Target, Protein BUD31 homolog: MPKVKRSRKPPPEGWELIEPTLDELDQKMREAETESHEGKRKVEALWPIFRIHHQKSRYIFDLFYKRKAISRTLYDYCIKEVMRIRT

Starting nanobody, numbered sequentially: QVQLQESGGGLVQAGGSLRLSCAASGRISDLNLLGWYRQAPGKERELVATINSRDYTKYADSVRGRFTIARDNAKNTVYLQMNSLNPEDTAVYYCNALRPGPRPFEIPDYWGQGTQVTVSS

A model of the two together, with the target as the first chain:
Amino acid sequence: MPKVKRSRKPPPEGWELIEPTLDELDQKMREAETESHEGKRKVEALWPIFRIHHQKSRYIFDLFYKRKAISRTLYDYCIKEVMRIRT
Amino acid sequence: QVQLQESGGGLVQAGGSLRLSCAASGRISDLNLLGWYRQAPGKERELVATINSRDYTKYADSVRGRFTIARDNAKNTVYLQMNSLNPEDTAVYYCNALRPGPRPFEIPDYWGQGTQVTVSS
Repeated sequence: MPKVKRSRKPPPEGWELIEPTLDELDQKMREAETESHEGKRKVEALWPIFRIHHQKSRYIFDLFYKRKAISRTLYDYCIKEVMRIRT
Repeated sequence: QVQLQESGGGLVQAGGSLRLSCAASGRISDLNLLGWYRQAPGKERELVATINSRDYTKYADSVRGRFTIARDNAKNTVYLQMNSLNPEDTAVYYCNALRPGPRPFEIPDYWGQGTQVTVSS
């Protein structure tokens, strides 16, 4: 089965620790984007996507600042590559 | 809500070993990141070891090669095997779990009460 990578550059050390949670949140975003919006206003259809995007950002922030569980290099990678890739 | 309870701390001679256990009231397989932190008097709490849902582990440099984190989902327990202990390992050790919550803007953070480890020279 072919693998789909988010970036062609190898991620920094420690990526494997946080990847499952980020994948889970990305899956929730894809489900929210394809969910039926019949009978919903555009703003109501987008709320789950904005909420999941914020949750992803908060997770990365807490890992670095509160938990000190990831390096500055990995934090910067997440902010620049992971958060900016999703719109 | 998840409650965490540490056990296995105590007094040990330098070079000795201890095994810490952390029992969870909920399923640990539902938690994204599990770990051990420690805090010595007058110092900030620091990461010791962490393990994710796919068994990827990370260790602080000061404990690498001496400590091993493991989890047993059937027993809802996380372990920290500590070998070759030295006095600088003296601290209160806390079990921790982290997962994104079901509500927006929430990252639930669960901590145990801590267990004292004292290593005499």

The target's site is mostly helical, running from Glu16 to Lys28 and from Trp47 to Arg67, with neighbouring loops including Ala69. All structures and outcomes here are computed predictions, not laboratory measurements. Each mutant alters the incumbent, the best binder so far.

## Positions 96 and 104

Problem: What does N96W/P104E do in CDR3?

Solution: The pair is predicted to be helpful and becomes the incumbent. Trp96 lies against target Arg67, replacing a hydrogen bond. Glu104 gives up proline's contact with target Arg51 but hydrogen-bonds to Gln55 through its backbone. Either could be responsible.

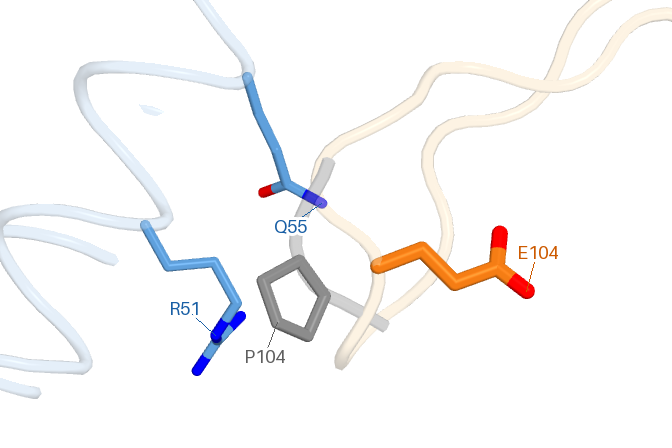
P104E beside target Arg51 and Gln55, with the old side chain gray, the new orange and target residues blue. Here and below, any dashes link polar atoms that lie close in one sampled model; the discussion ignores those that don't recur across predictions.

## Leucine at 104

Problem: How does E104L fare in CDR3?

Solution: Predicted affinity is lower. Leucine keeps the backbone bond and adds packing against target Lys28 and Ile52, so the contacts leave the loss unexplained.

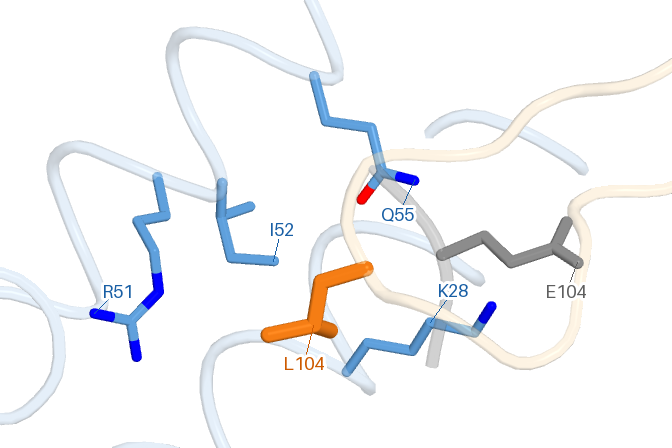
E104L near target Lys28, Ile52 and Gln55, with the old binder laid onto the new pose.

## Three loops

Problem: What follows from N32L/N52Q/I107T, one mutation in each CDR?

Solution: The mutant is far less likely to bind, by the model, which cannot place it reliably. Asn32 had hydrogen-bonded to target Thr21 and Glu24, and Asn52 to the backbone of target Glu16 and Leu17. Ile107 had rested on target Gln55 and Tyr59. No single cause can be isolated.

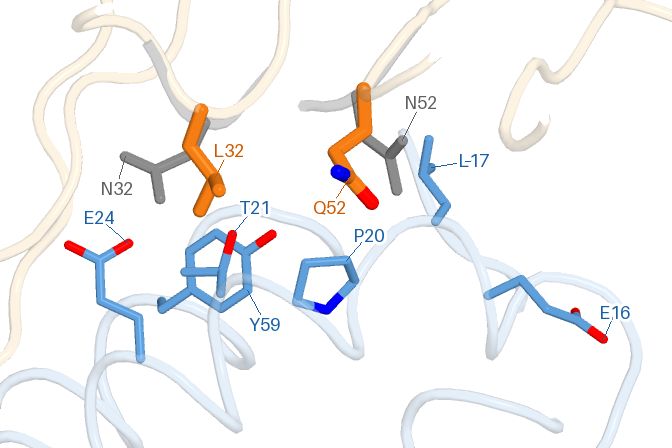
N52Q/N32L laid onto the earlier pose, near target Glu16, Leu17, Thr21 and Glu24.

## Positions 56, 58 and 104

Problem: What about Y56V/K58Y/E104H, in CDR2 and CDR3?

Solution: A much weaker binder is expected. Val56 still touches target Glu16 and Leu17, but Tyr58 meets target Glu13 instead of Leu17 and Ala69. His104 only grazes target Gln55, without the backbone bond.

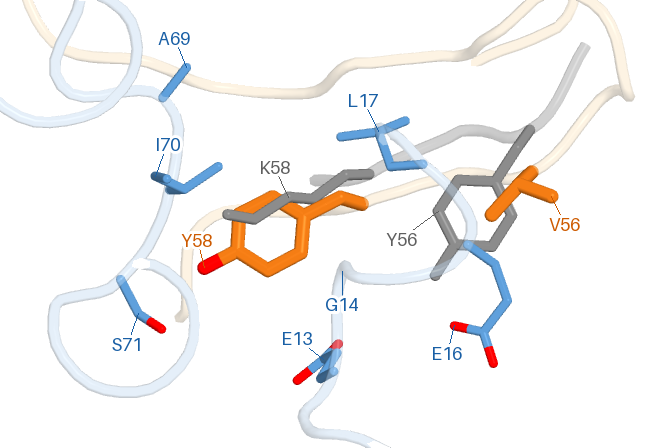
K58Y/Y56V near target Glu13, Glu16, Leu17 and Ala69.

## Glutamate at 56

Problem: How does CDR2 respond to Y56E?

Solution: It is predicted to be very harmful, leaving no dependable pose. Tyr56 covers target Glu16 and Leu17, and replacing its ring with an acid probably costs packing and repels Glu16.

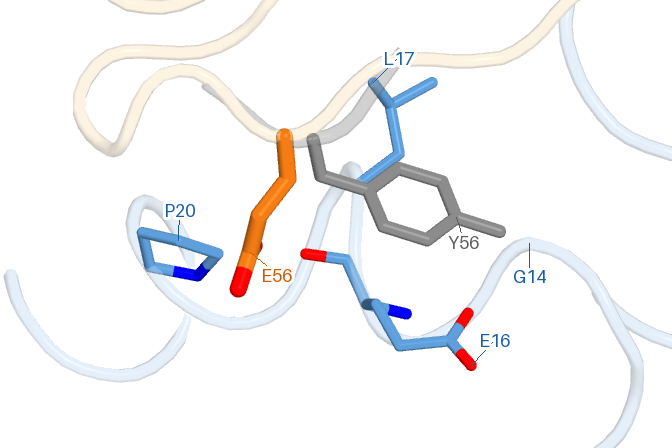
Y56E beside target Glu16 and Leu17.

## CDR1 neighbours

Problem: What comes of N32S/L33F in CDR1?

Solution: Predicted affinity is much lower. The shorter Ser32 bonds to target Thr21 but no longer to Glu24. Phe33 reaches beyond target Leu17 to Ile18, Tyr59 and Leu63, possibly crowding them.

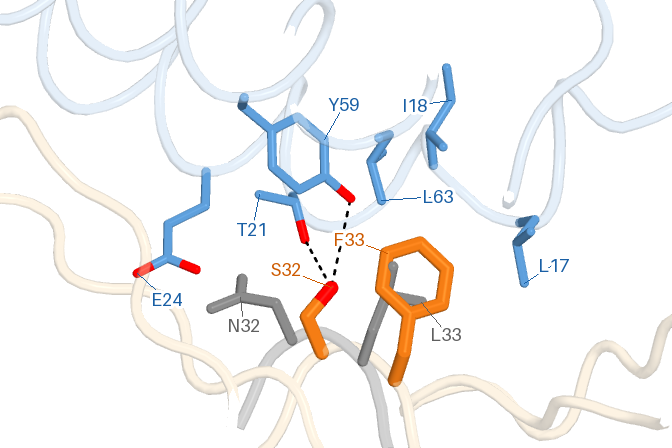
L33F/N32S near target Leu17, Ile18, Thr21 and Glu24.

## Two tyrosines

Problem: What happens with N52Y/W96Y, in CDR2 and CDR3?

Solution: The model finds binding far less likely and settles on no convincing pose. Tyrosine may be too large to copy Asn52's bonds to the target backbone, though Trp96, which lay against target Arg67, is also gone.

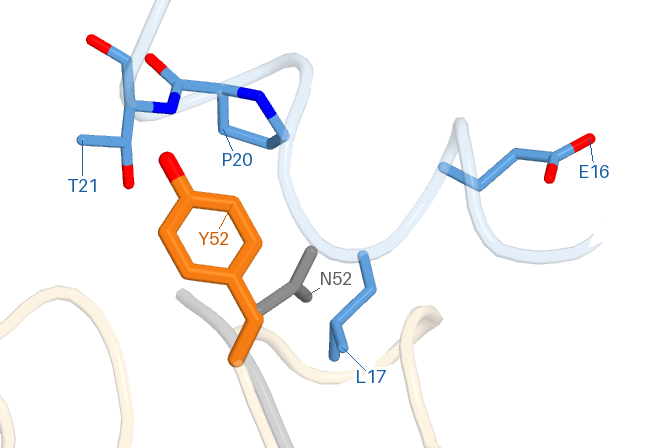
N52Y laid onto the earlier pose, beside target Glu16 and Leu17.

## Valine at 100

Problem: How does P100V fare in CDR3?

Solution: Predicted affinity is higher, and this becomes the incumbent. Proline hardly reached target Thr21, whereas valine sits against target Gln55. Binder Glu106 gains a salt bridge and Ile107 gains packing, both with target Arg58, suggesting that the loop settles better without proline's constraint here.

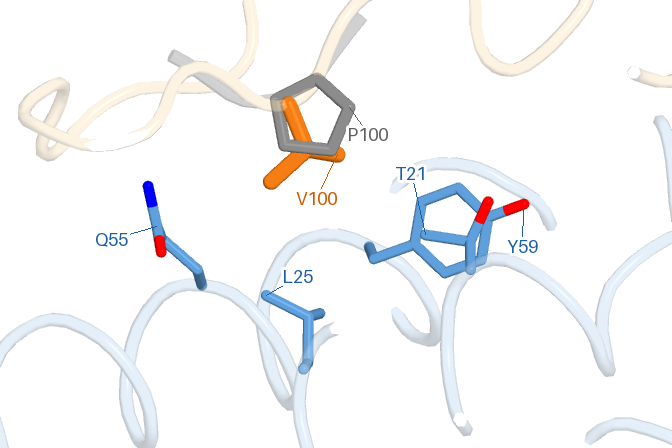
P100V among target Thr21, Leu25, Gln55 and Tyr59.

## Positions 56 and 109

Problem: What does Y56F/D109W do in CDR2 and CDR3?

Solution: The mutant is expected to be a far weaker binder. Phe56 preserves tyrosine's packing. Trp109 touches target Leu63 and Arg67 but cannot form aspartate's salt bridge with Arg67, the likelier cost.

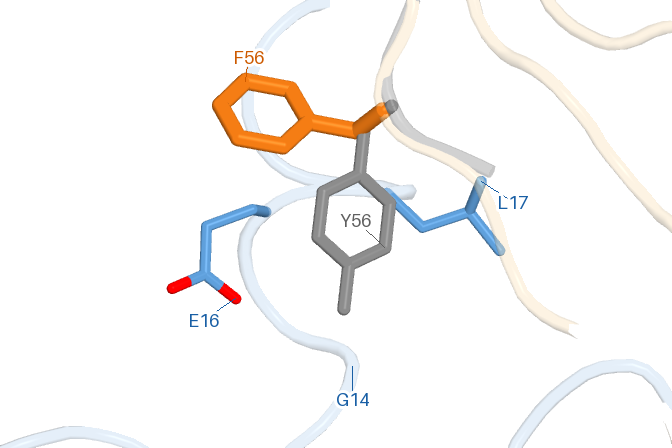
Y56F beside target Glu16 and Leu17.

## Positions 56 and 105

Problem: What follows from Y56L/F105D, in CDR2 and CDR3?

Solution: The pair is predicted to be very harmful. Leu56 loses contact with target Leu17. Phe105 had nestled against target Trp47, Arg51 and His54, whereas the small, charged Asp105 only brushes His54 and Arg58.

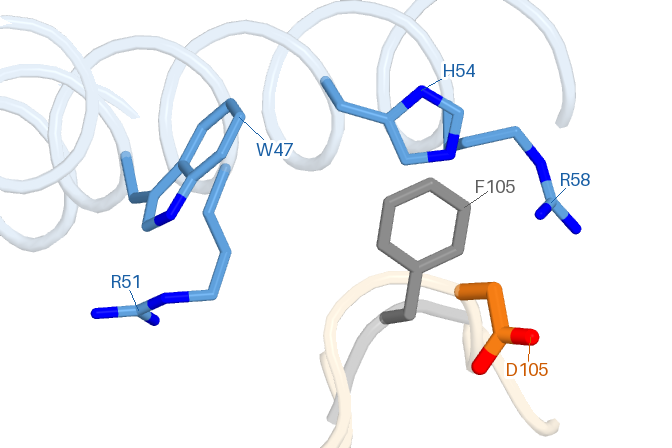
F105D near target Trp47, Arg51, His54 and Arg58.

## Positions 33 and 56

Problem: How about L33F/Y56W, in CDR1 and CDR2?

Solution: Binding is less likely, by the model. Phe33 gains target Ile18 and Tyr59 but loses Leu63, and Trp56 keeps target Glu16 but loses Leu17. The larger side chains may fit less well.

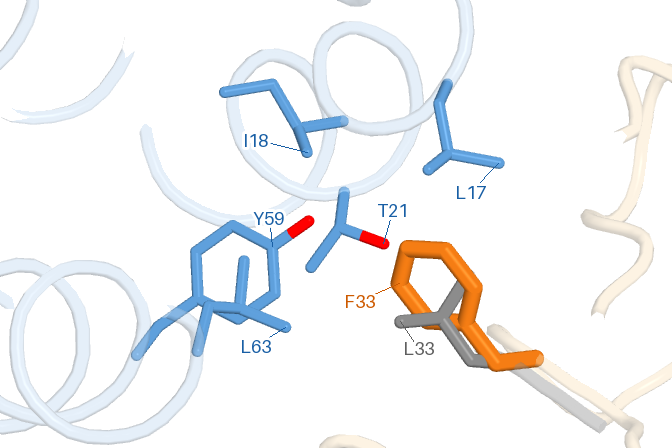
L33F among target Leu17, Ile18, Tyr59 and Leu63.

## Valine at 58

Problem: What does K58V change in CDR2?

Solution: It is predicted to be harmless, and the incumbent stays. Valine trades lysine's hydrogen bond to the backbone of target Ala69 for packing against Leu17, so that bond appears dispensable.

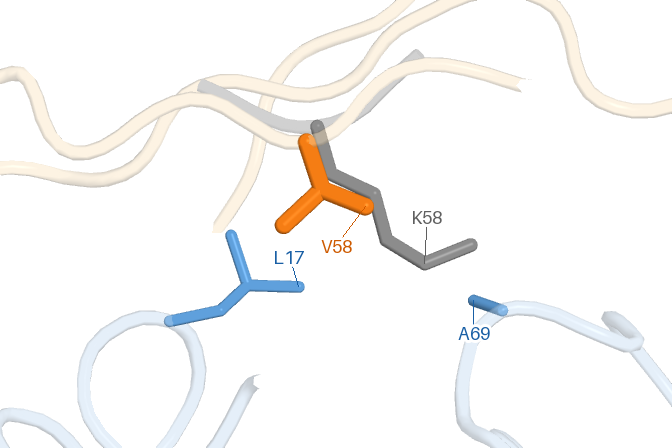
K58V near target Leu17 and Ala69.

## Positions 104 and 107

Problem: How does CDR3 take E104L/I107Q?

Solution: Predicted affinity is about the same, so neither mutation is kept. Leu104 retains the backbone bond. Where isoleucine packed against target Gln55 and Arg58, Gln107 adds hydrogen bonds to Gln55, Tyr59 and Arg67, perhaps offset by contacts lost elsewhere.

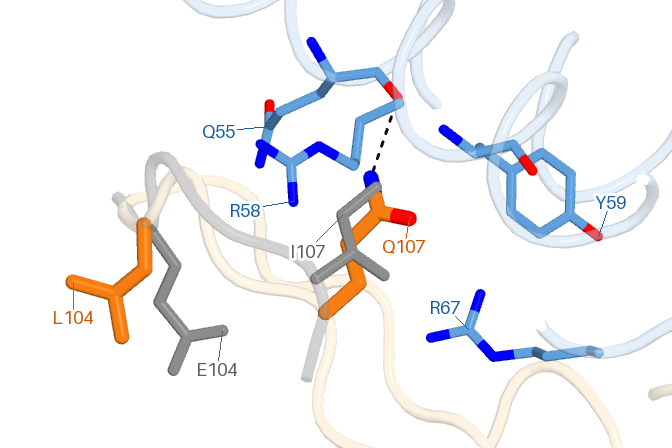
I107Q/E104L near target Gln55, Arg58, Tyr59 and Arg67.

## Three CDR3 positions

Problem: What comes of G101N/E104Y/I107P?

Solution: A stronger binder is expected, and it becomes the incumbent. Asn101 and Tyr104 retain their backbone bonds to target Gln55. Pro107 extends isoleucine's packing to target Tyr59, and binder Val100 now touches target Thr21. Removing glycine and adding proline may stiffen the loop, but the credit cannot be divided.

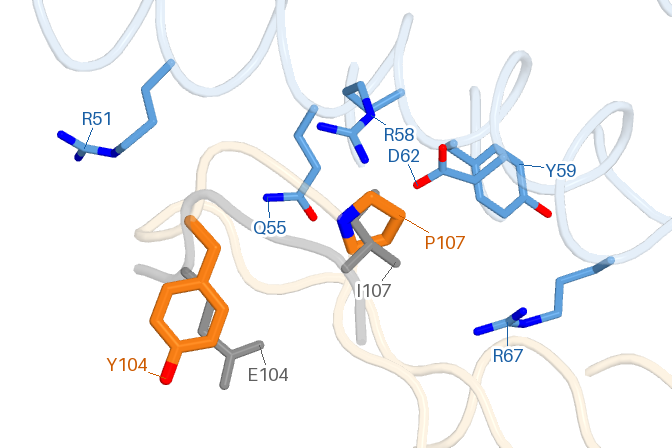
I107P/E104Y near target Gln55, Arg58 and Tyr59.

## Positions 98, 104 and 105

Problem: What does L98F/Y104E/F105I do in CDR3?

Solution: The trio is predicted to be harmful. Phe98 adds target Asp62 to its Tyr59 contact, and Glu104 keeps the backbone bond. Ile105 loses target Phe50 and the backbone bonds to His54 and Gln55, a plausible cause.

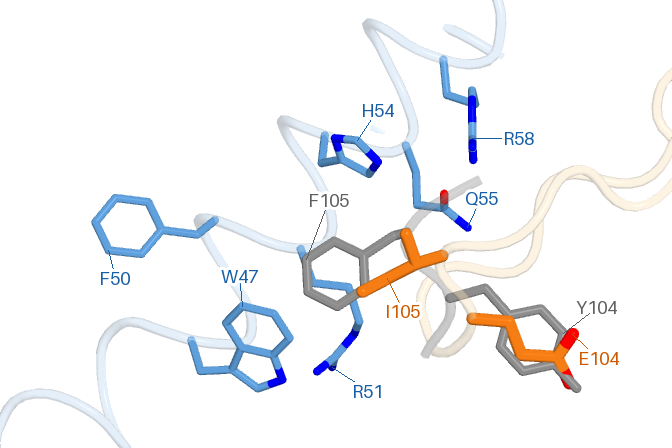
F105I/Y104E near target Trp47, Phe50, His54 and Gln55.

## Positions 104 and 109

Problem: How does Y104V/D109F fare in CDR3?

Solution: Predicted affinity is much lower. Val104 keeps the backbone bond, while Phe109 lies against target Asp62 and Arg67 without the salt bridge. As with tryptophan, packing seems a poor substitute for charge.

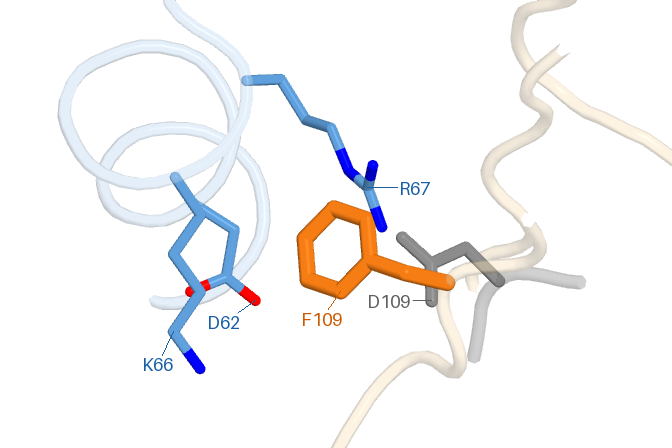
D109F near target Asp62, Lys66 and Arg67.

## Positions 100 and 105

Problem: What happens with V100Y/F105W in CDR3?

Solution: The model rates binding far less likely. Tyr100 keeps target Leu25 but swaps Thr21 for Gln55. Trp105 loses target Trp47, Phe50 and its backbone bonds. Together the bulkier residues may displace the loop.

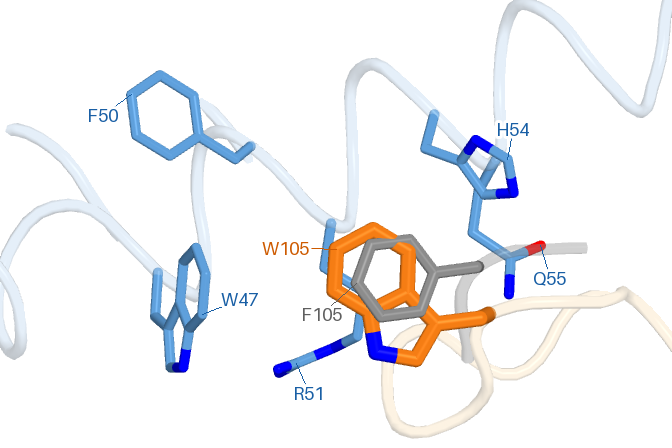
F105W near target Trp47, Phe50, Arg51 and His54.

## Positions 56 and 104

Problem: What follows from Y56F/Y104K, in CDR2 and CDR3?

Solution: The pair is predicted to be harmless but is not adopted. Phe56 touches target Glu16, though no longer Leu17, and Lys104 keeps the backbone bond. Tyr56's hydroxyl thus seems unnecessary, which points to D109W as the trouble in Y56F/D109W.

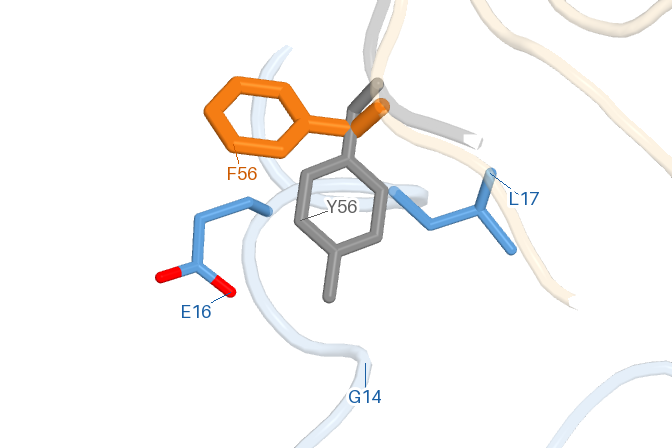
Y56F near target Gly14, Glu16 and Leu17.

## Positions 104 and 105

Problem: How does CDR3 respond to Y104Q/F105W?

Solution: Predicted affinity is essentially unchanged, and the incumbent stays. Both residues keep their backbone bonds, and Trp105 holds target Trp47, Arg51 and His54, missing only Phe50. Tryptophan can therefore fit, implicating V100Y, or the combination, in the earlier loss.

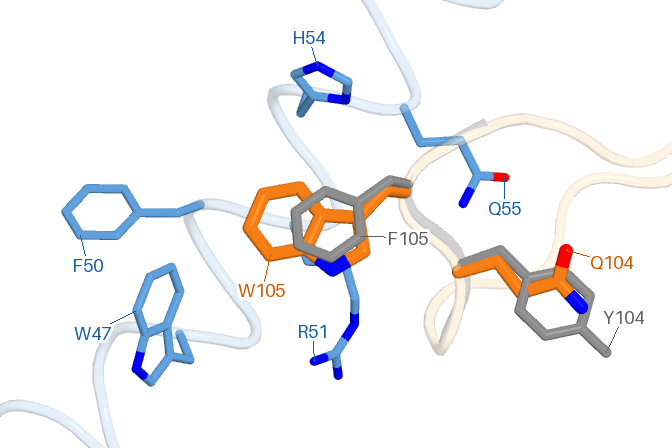
F105W/Y104Q near target Trp47, Arg51, His54 and Gln55.

## What the target wants

The best design carries N96W/P100V/G101N/P104Y/I107P and is expected to be a much stronger binder than the start, with a confidently modelled interface.

Final sequence: QVQLQESGGGLVQAGGSLRLSCAASGRISDLNLLGWYRQAPGKERELVATINSRDYTKYADSVRGRFTIARDNAKNTVYLQMNSLNPEDTAVYYCWALRVNPRYFEPPDYWGQGTQVTVSS

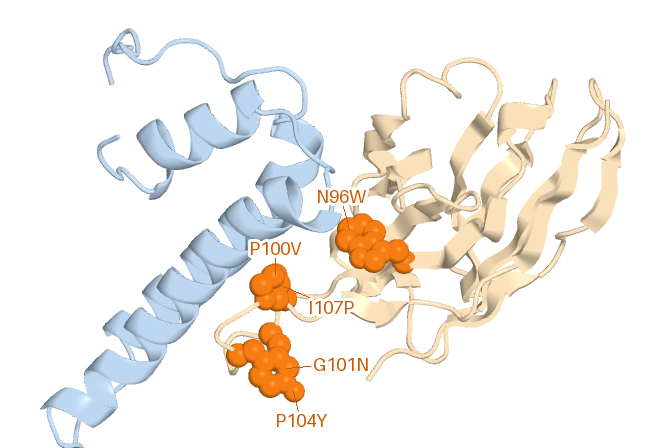
The final complex, with the target pale blue, the binder pale orange and side chains that differ from the start as orange spheres.

The predictions favor a CDR3 whose backbone bonds to target Arg51, His54 and Gln55. They favor an aromatic residue at binder position 105 against target Trp47, Arg51 and His54, and a compact valine at 100. Trp96, Asn101 and Pro107 belong to improved mutants, although none is tested alone. Position 104 bonds through its backbone and accepts several side chains, depending on its neighbours.

The models also favor keeping binder Asp109 paired with target Arg67, Asn32 and Asn52 as short hydrogen-bonding residues, and Leu33 against target Leu17, though this evidence comes from combined mutations. Position 56 does best with tyrosine or phenylalanine, while 58 tolerates valine.

By the predictions, the changes to avoid are an acid at 56 and, less certainly, an acid at 105 or aromatic residues at 33, 52, 100 or 109. Extra contacts alone do not reliably raise predicted affinity.